# Building a Nanobody Interface on a Sigma-70 Factor

The target is the DNA-directed RNA polymerase sigma-70 factor from Streptosporangiaceae, and the binder is a nanobody; residues are numbered sequentially along each chain.

Target sequence: MTISREVIEVDDATLIERSLNEPEIFAVLFDRHAPLLHRYVTRRLGPSEAEDVVADTFLAAFQRRGDYDRGRSDARPWLYGIASNLIGKRRRTETNLYRAYIRSGVHPAEIPGRQLEDGVNTLAVNRPLARALLGLARADRDVLLLVAWAELSYQEVADALAIPPGTVASRLNRARLQIRQALSQEERGE

Starting nanobody: QVQLVESGGGLVQAGGSLRLSCAASGSISIILFVGWYRQAPGKERELVAAIRWRGDSRYYADSVKGRFTISRDNAKNTVYLQMNSLKPEDTAVYYCAAFALGRRGIYWGQGTQVTVSS

Here is the predicted structure of the unmutated complex.
Amino acid sequence: MTISREVIEVDDATLIERSLNEPEIFAVLFDRHAPLLHRYVTRRLGPSEAEDVVADTFLAAFQRRGDYDRGRSDARPWLYGIASNLIGKRRRTETNLYRAYIRSGVHPAEIPGRQLEDGVNTLAVNRPLARALLGLARADRDVLLLVAWAELSYQEVADALAIPPGTVASRLNRARLQIRQALSQEERGE
Amino acid sequence: QVQLVESGGGLVQAGGSLRLSCAASGSISIILFVGWYRQAPGKERELVAAIRWRGDSRYYADSVKGRFTISRDNAKNTVYLQMNSLKPEDTAVYYCAAFALGRRGIYWGQGTQVTVSS
Repeated sequence: MTISREVIEVDDATLIERSLNEPEIFAVLFDRHAPLLHRYVTRRLGPSEAEDVVADTFLAAFQRRGDYDRGRSDARPWLYGIASNLIGKRRRTETNLYRAYIRSGVHPAEIPGRQLEDGVNTLAVNRPLARALLGLARADRDVLLLVAWAELSYQEVADALAIPPGTVASRLNRARLQIRQALSQEERGE
Repeated sequence: QVQLVESGGGLVQAGGSLRLSCAASGSISIILFVGWYRQAPGKERELVAAIRWRGDSRYYADSVKGRFTISRDNAKNTVYLQMNSLKPEDTAVYYCAAFALGRRGIYWGQGTQVTVSS
């Protein structure tokens, strides 16, 4: 099916509203967001779990689309919020993925990255970074990775996780410091 | 490439039942979930039901809850829509669609006609 060019150009809120009466329009939301969401979840849980989480995210989003806040033109906080809850239900899978990577040195997915403030590089997961990530409290890891790998702003993370923006800032600062300290210790062989 | 082939449509009296089938082939490993859509004459296409390709999560539109059941046979790579207690308002062309992580986000079947007589 070919979606018209006008629909492709509208914001997420309009797509979701239209999907109430034209459910095929929801496919535009899926096309727009599923590839990046899949990449994010693959980095968090590995490729086999990522397919399941992405599918469950969009099914839940479809079921809940009538409750979407029309004033929010960007649905990423909503979608990544749903995904974060599903990732949270898979804590053992996340832990096992990083432990396996620490043992073997091979991450199952190639993940494009960007630099965080203070020089923390998330371009590729390596053994020192994997160890540092496992050392974070889960709440701090969620905030860090939503910023670094999902490229959400602080406010968008606050919205996604339903926490105050100040809590986002404090968790992120704590995570960055802990990561930087862990990476310095690895470099020195400590 | 994913290919989808629908079957099972036809003419049925109100109160009757039909079972639609959607057989998937090709690069089926990339499918996330399969949905059944319908389009009645003069109306826009609507999603009726959906099922996760791997797992048991399901969706139903309010207009069909309790009457329609979506299911999957993994051995045949086939998704079914069991339609019970059919009403004239269910008359439409029914399409299956696969939501996938391939070059396209959605792959469509050709459609199968369902006609419910009063």

Every structure and every gain or loss in binding described below was computed by a model, and none was measured in a laboratory.

## Across the three binding loops

Trial 1 made three changes to the starting nanobody, one in each binding loop: L32→H in CDR1, R54→N in CDR2 and F99→L in CDR3. Predicted affinity fell, so the starting design remained the baseline. The model gave no reliable placement on the target for either version, so there are no contacts to compare. The changes removed a positive charge and an aromatic ring together, and either loss could plausibly have hurt, but the trial cannot separate them.

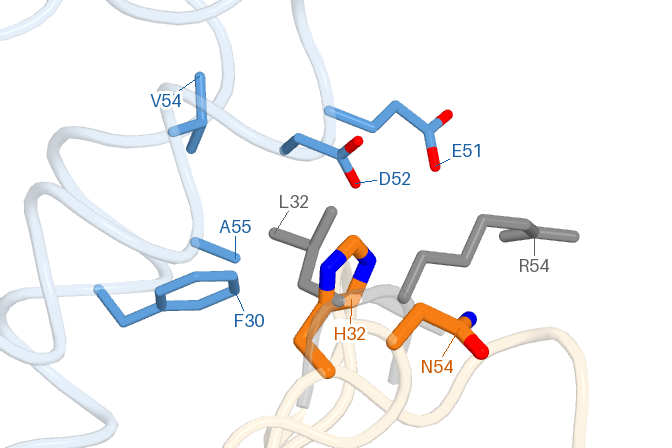
Close-up of the binder changes L32→H and R54→N, with the old side chains gray, the new ones orange and the target's F30, E51, D52, V54 and A55 blue. Here and below, any dashes link polar atoms that lie close in one sampled model; the discussion ignores those that don't recur across predictions.

Trial 2 made a single change in CDR3, F99→I. This too was predicted to diminish binding, and the baseline did not move. Again neither version could be placed with confidence. Isoleucine is nonpolar like phenylalanine but has no aromatic ring, so one inference is that the flat ring itself is useful at this position.

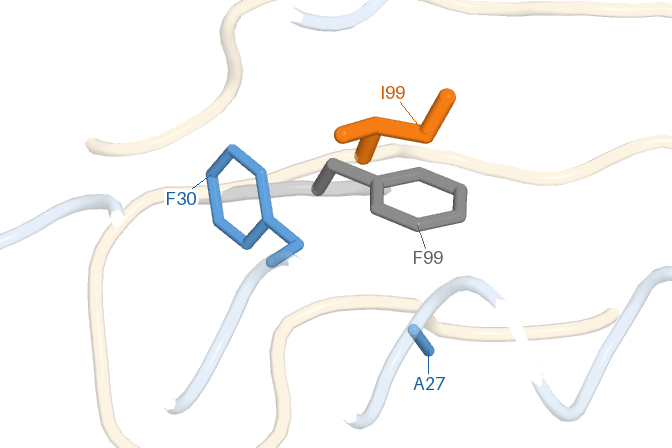
Close-up of the binder change F99→I beside the target's A27 and F30.

Trial 3 combined R52→H and Y59→S in CDR2 with F99→K in CDR3. Predicted affinity fell once more, and the baseline was kept. The binding pose was still uncertain before and after. Two aromatic side chains gave way to a small polar one and a charged one, which probably weakened any nonpolar contact they made, though the share of each change is unknown.

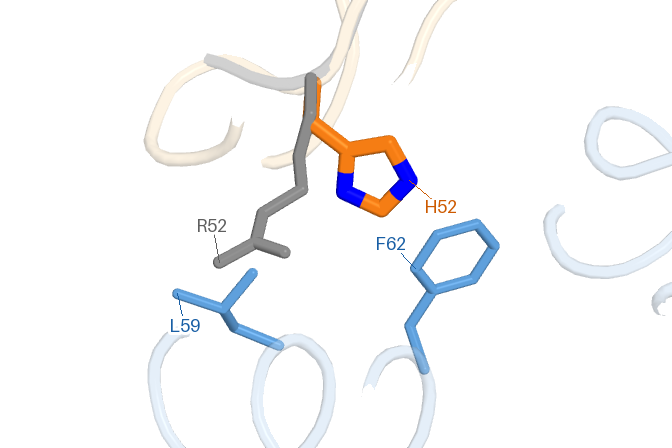
Close-up of the binder change R52→H, the old binder laid onto the new pose, with the target's L59 and F62.

Trial 4 tested position 52 in CDR2 alone, with R52→Y. The change was predicted to diminish binding, leaving the baseline as it was. It replaced a long, positively charged side chain with a bulky, neutral aromatic one. With no dependable pose for either version, the contacts cannot say why this was worse.

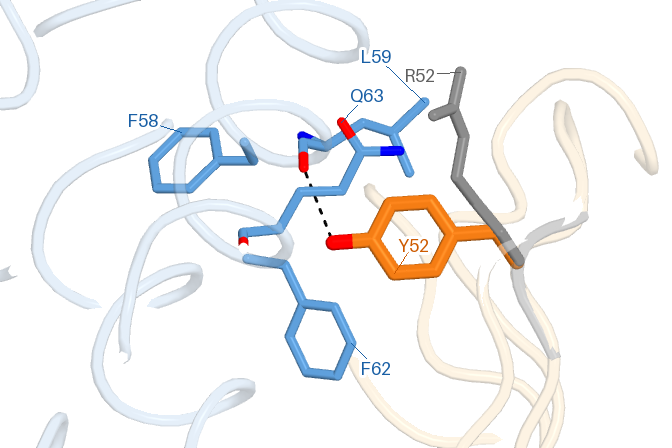
Close-up of the binder change R52→Y, the old binder laid onto the new pose, with the target's F58, L59, F62 and Q63.

Trial 5 paired F33→S in CDR1 with R52→Q in CDR2. Predicted affinity fell, and the starting design was still the baseline. No trustworthy contacts were available on either side of the comparison. Serine is small and polar where phenylalanine is large and nonpolar, so lost nonpolar contact at position 33 is a reasonable suspicion, but the second change clouds it.

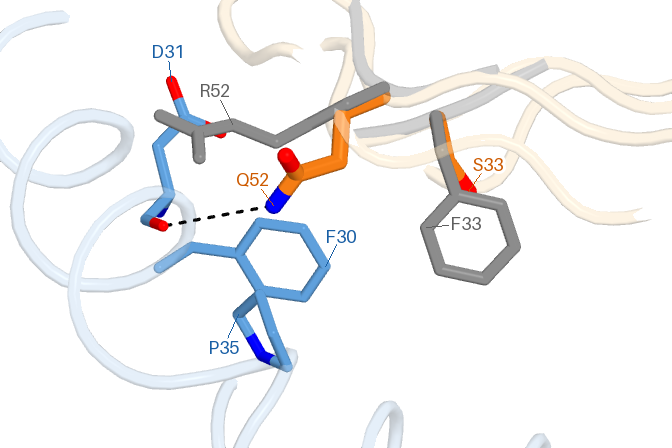
Close-up of the binder changes R52→Q and F33→S, the old binder laid onto the new pose, with the target's F30, D31 and P35.

Trial 6 paired F33→I in CDR1 with I106→T in CDR3. Predicted affinity rose by a large margin, and this design became the new baseline. It also came with a confident pose, which its parent lacked. In that pose the binder's I33 rests against the target's A55 and L59, while the binder's T106 hydrogen-bonds to the target's D31. Each new side chain suits its neighbors, nonpolar against nonpolar and polar against acidic, which may be why the pair did well. The two changes were never tested apart, so neither can claim the gain.

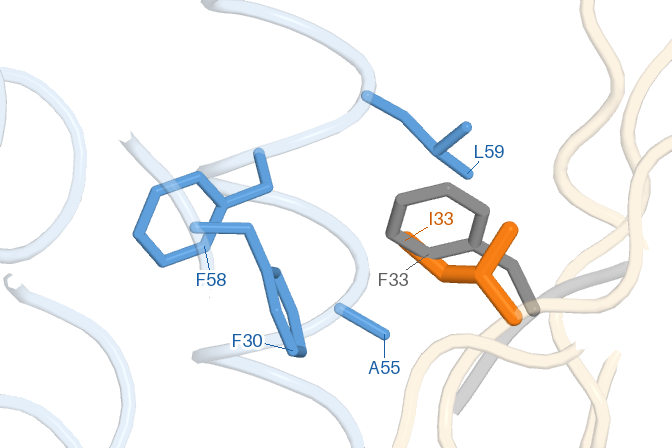
Close-up of the binder change F33→I with the target's F30, A55, F58 and L59.

## CDR2 and CDR3

Trial 7 returned to position 52 in CDR2 with R52→S. Predicted affinity rose, and the baseline moved to this design. The arginine had lain against the target's D52, A55 and D56 and formed a salt bridge with D56, but it also sat close to the target's R90, which carries the same charge. The serine made only light contact with the target's A55, D56 and L59. Other contacts went as well: the binder's R45 left the target's E24, its R54 lost a salt bridge with D52, and its T106 lost the hydrogen bond to D31. A gain despite so many losses is not explained by counting contacts; relief from the repulsion at R90 is one possible reason.

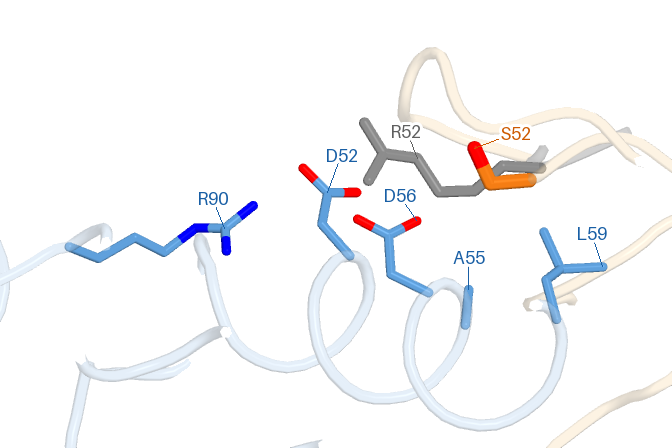
Close-up of the binder change R52→S with the target's D52, A55, D56, L59 and R90.

Trial 8 made one change in CDR2, S57→A. It was predicted to diminish binding severely, and the baseline stayed put. The side chain of the binder's S57 had hydrogen-bonded to the target's D56. Alanine has no polar group to do this, so only the backbone at position 57 bonded to D56, while the alanine side chain lay against the target's D56 and L59. The binder's S52 and the backbone of its own D56 also picked up hydrogen bonds to the target's D56, but its Y37 lost contact with the target's P23. The missing serine hydroxyl is the likely culprit, though these contacts do not fully account for so large a fall.

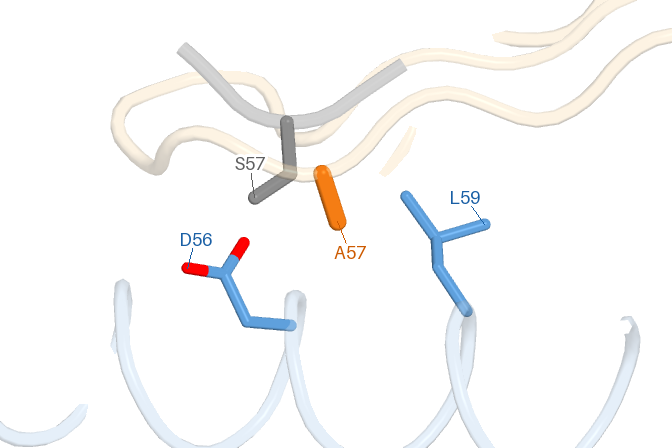
Close-up of the binder change S57→A with the target's D56 and L59.

Trial 9 changed a charged residue in CDR3, R103→E. Predicted affinity fell, and the baseline was unchanged. Neither side chain held a lasting contact with the target, so any effect of position 103 must be indirect. The one recorded loss was elsewhere, where the binder's Y37 no longer touched the target's P23. The contacts offer no firm reason for the result.

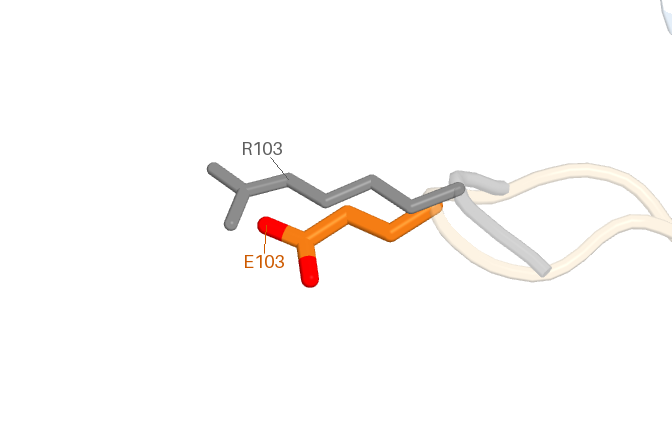
Close-up of the binder change R103→E, where no target residue is close enough to be drawn.

Trial 10 made two changes in CDR2, A50→W and S52→A. Predicted affinity dropped sharply, and the baseline held. Before, the binder's A50 lightly touched the target's L59, and its S52 lightly touched A55, D56 and L59. Afterward the model could no longer place the nanobody with confidence. Tryptophan is far larger than alanine, so crowding at position 50 is a plausible cause, but S52→A was changed too and cannot be cleared.

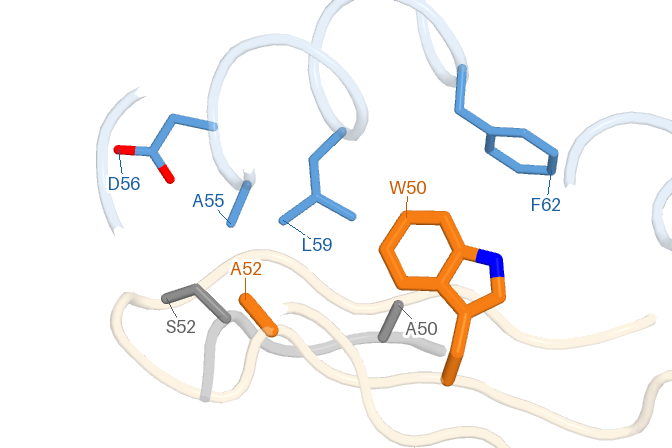
Close-up of the binder changes A50→W and S52→A with the target's A55, D56, L59 and F62.

Trial 11 changed another CDR2 residue, Y59→K. This was predicted to weaken binding greatly, so the baseline was retained. The tyrosine had lain against the target's F62 and Q63; with lysine, the confident pose disappeared. A charged side chain is a poor partner for the nonpolar ring of F62, which probably explains the fall.

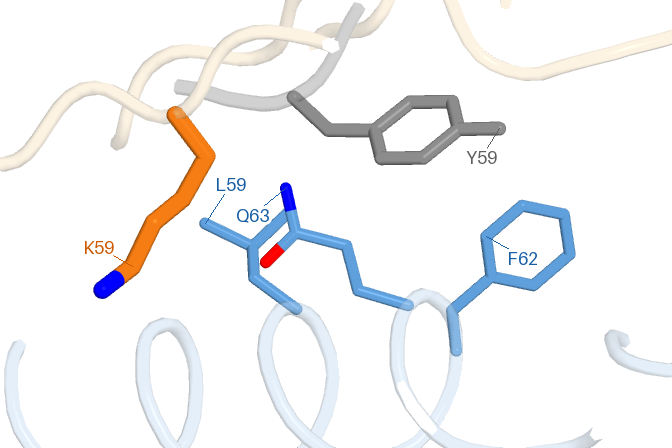
Close-up of the binder change Y59→K with the target's L59, F62 and Q63.

Trial 12 came back to position 57 in CDR2 with S57→R. Predicted affinity fell, and the baseline remained. The serine's hydrogen bond to the target's D56 was gone. The arginine lay against the target's D56 and L59, yet no salt bridge with D56 appeared despite the opposite charges. The binder's Y37 also lost its contact with the target's P23. As with alanine, losing the serine's hydrogen bond is the simplest explanation.

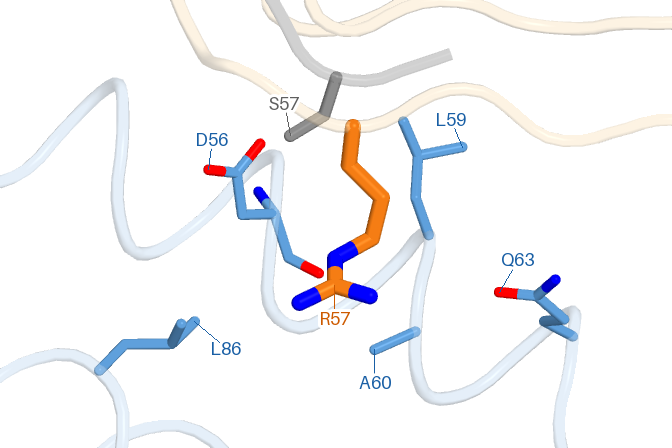
Close-up of the binder change S57→R with the target's D56, L59, A60, Q63 and L86.

## CDR1 and the CDR2 contact with the helices

Trial 13 made two changes in CDR1, I28→T and I30→S. Predicted affinity was essentially unchanged, and the baseline was not replaced. None of the four side chains held steady contact with the target, which fits the flat result. The hydrogen bond from the binder's T106 to the target's D31 returned, but without a predicted gain to go with it.

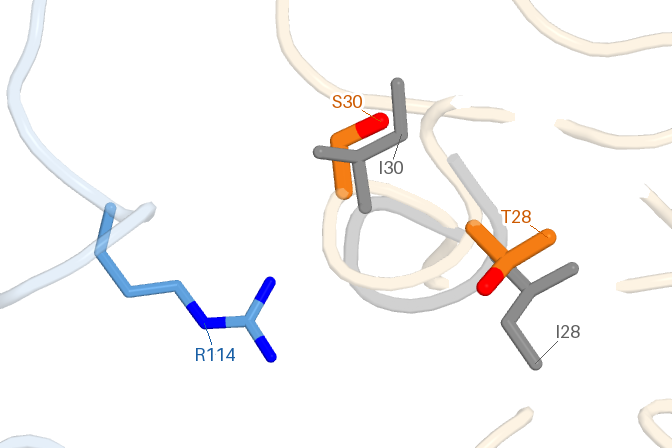
Close-up of the binder changes I30→S and I28→T with the target's R114.

Trial 14 combined R54→K and Y59→L in CDR2 with R103→E in CDR3. Predicted affinity rose, and this design became the baseline. The binder's K54 kept the salt bridge that R54 had made with the target's E51. Its L59 kept the tyrosine's contacts with the target's F62 and Q63 and added the target's own L59, a match of nonpolar side chains that may have helped. Position 103 still touched nothing, and the T106 hydrogen bond to the target's D31 was present again. The trial alone cannot divide the credit among its three changes.

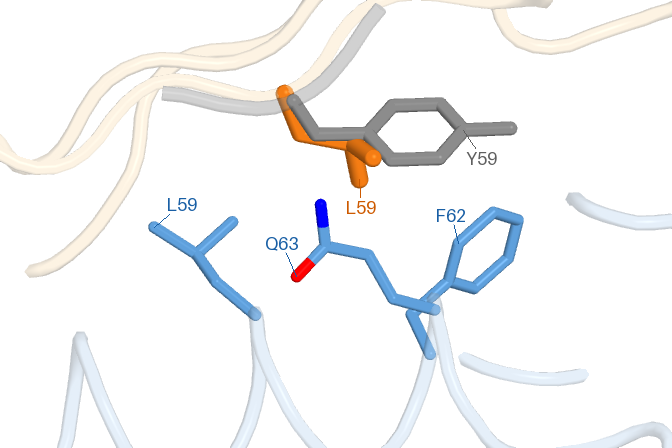
Close-up of the binder change Y59→L with the target's L59, F62 and Q63.

Trial 15 made three changes in CDR2: K54→R, D56→G and L59→Y. Predicted affinity fell, and the baseline stayed where it was. Arginine preserved the salt bridge with the target's E51, and the binder's position 56 had no steady contact with either residue. The visible difference was at position 59, where tyrosine kept the target's F62 and Q63 but lost its L59. That lost nonpolar contact may have contributed, though three changes were made at once.

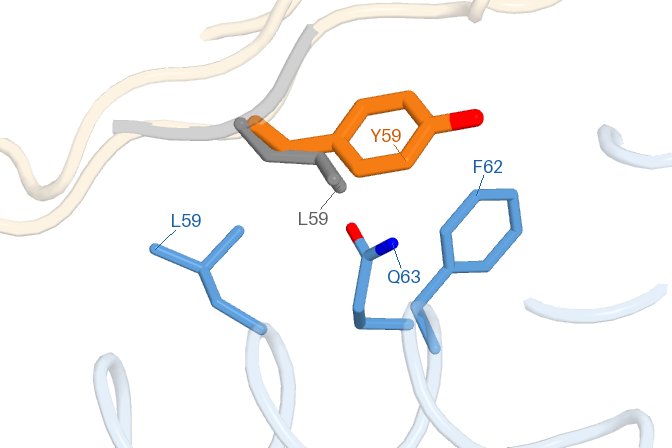
Close-up of the binder change L59→Y, made in trial 15, with the target's L59, F62 and Q63.

Trial 16 made the change L59→Y by itself. Predicted affinity fell, and the baseline was kept. As before, tyrosine still touched the target's F62 and Q63 but not its L59. Here the effect belongs to position 59 alone: in this background leucine is predicted to be the better choice, plausibly because it meets one more nonpolar neighbor.

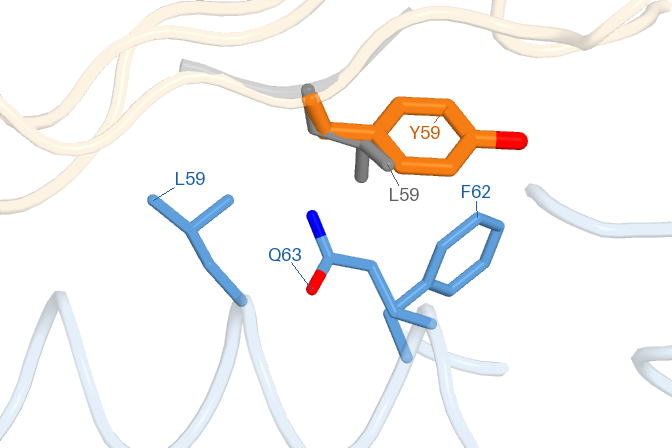
Close-up of the binder change L59→Y, made alone in trial 16, with the target's L59, F62 and Q63.

The design from trial 14 was the best overall, with a predicted affinity far above that of the starting nanobody.

Final nanobody: QVQLVESGGGLVQAGGSLRLSCAASGSISIILIVGWYRQAPGKERELVAAISWKGDSRLYADSVKGRFTISRDNAKNTVYLQMNSLKPEDTAVYYCAAFALGERGTYWGQGTQVTVSS

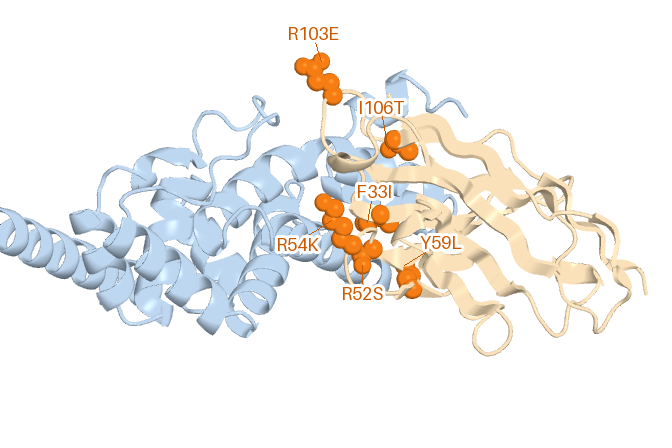
The whole final complex, with the target pale blue, the binder pale orange and the side chains that differ from the start shown as orange spheres.

## What this target wants from a binder

The predictions favor a nonpolar core ringed by a few well-placed polar contacts. In the final model, the binder's L32, I33, L59, F99 and L101 cover a helical surface that includes the target's A27, F30, A34, V54, A55, L59 and F62. Position 59 needs a nonpolar side chain: leucine was predicted to beat tyrosine, and lysine was very poor. At 99, phenylalanine is the one to keep, since isoleucine alone was worse, as were leucine and lysine in combinations. Isoleucine at 33 looks favorable, but it was tested only alongside T106.

The polar contacts answer the target's acidic residues. Serine at 57 should stay, because both alanine and arginine lost its side-chain hydrogen bond to D56 and were predicted to bind less well. A positive charge at 54 pairs with E51; whether lysine improves on arginine was never isolated. Threonine at 106 can reach D31, though that bond came and went without tracking predicted affinity.

What to avoid is mostly excess. At position 52, small serine was predicted to beat arginine, which had sat near the target's R90. Tryptophan at 50 is a risk, though it was tried only with a second change. Position 103 remains open: glutamate was worse alone, yet it is part of the best design.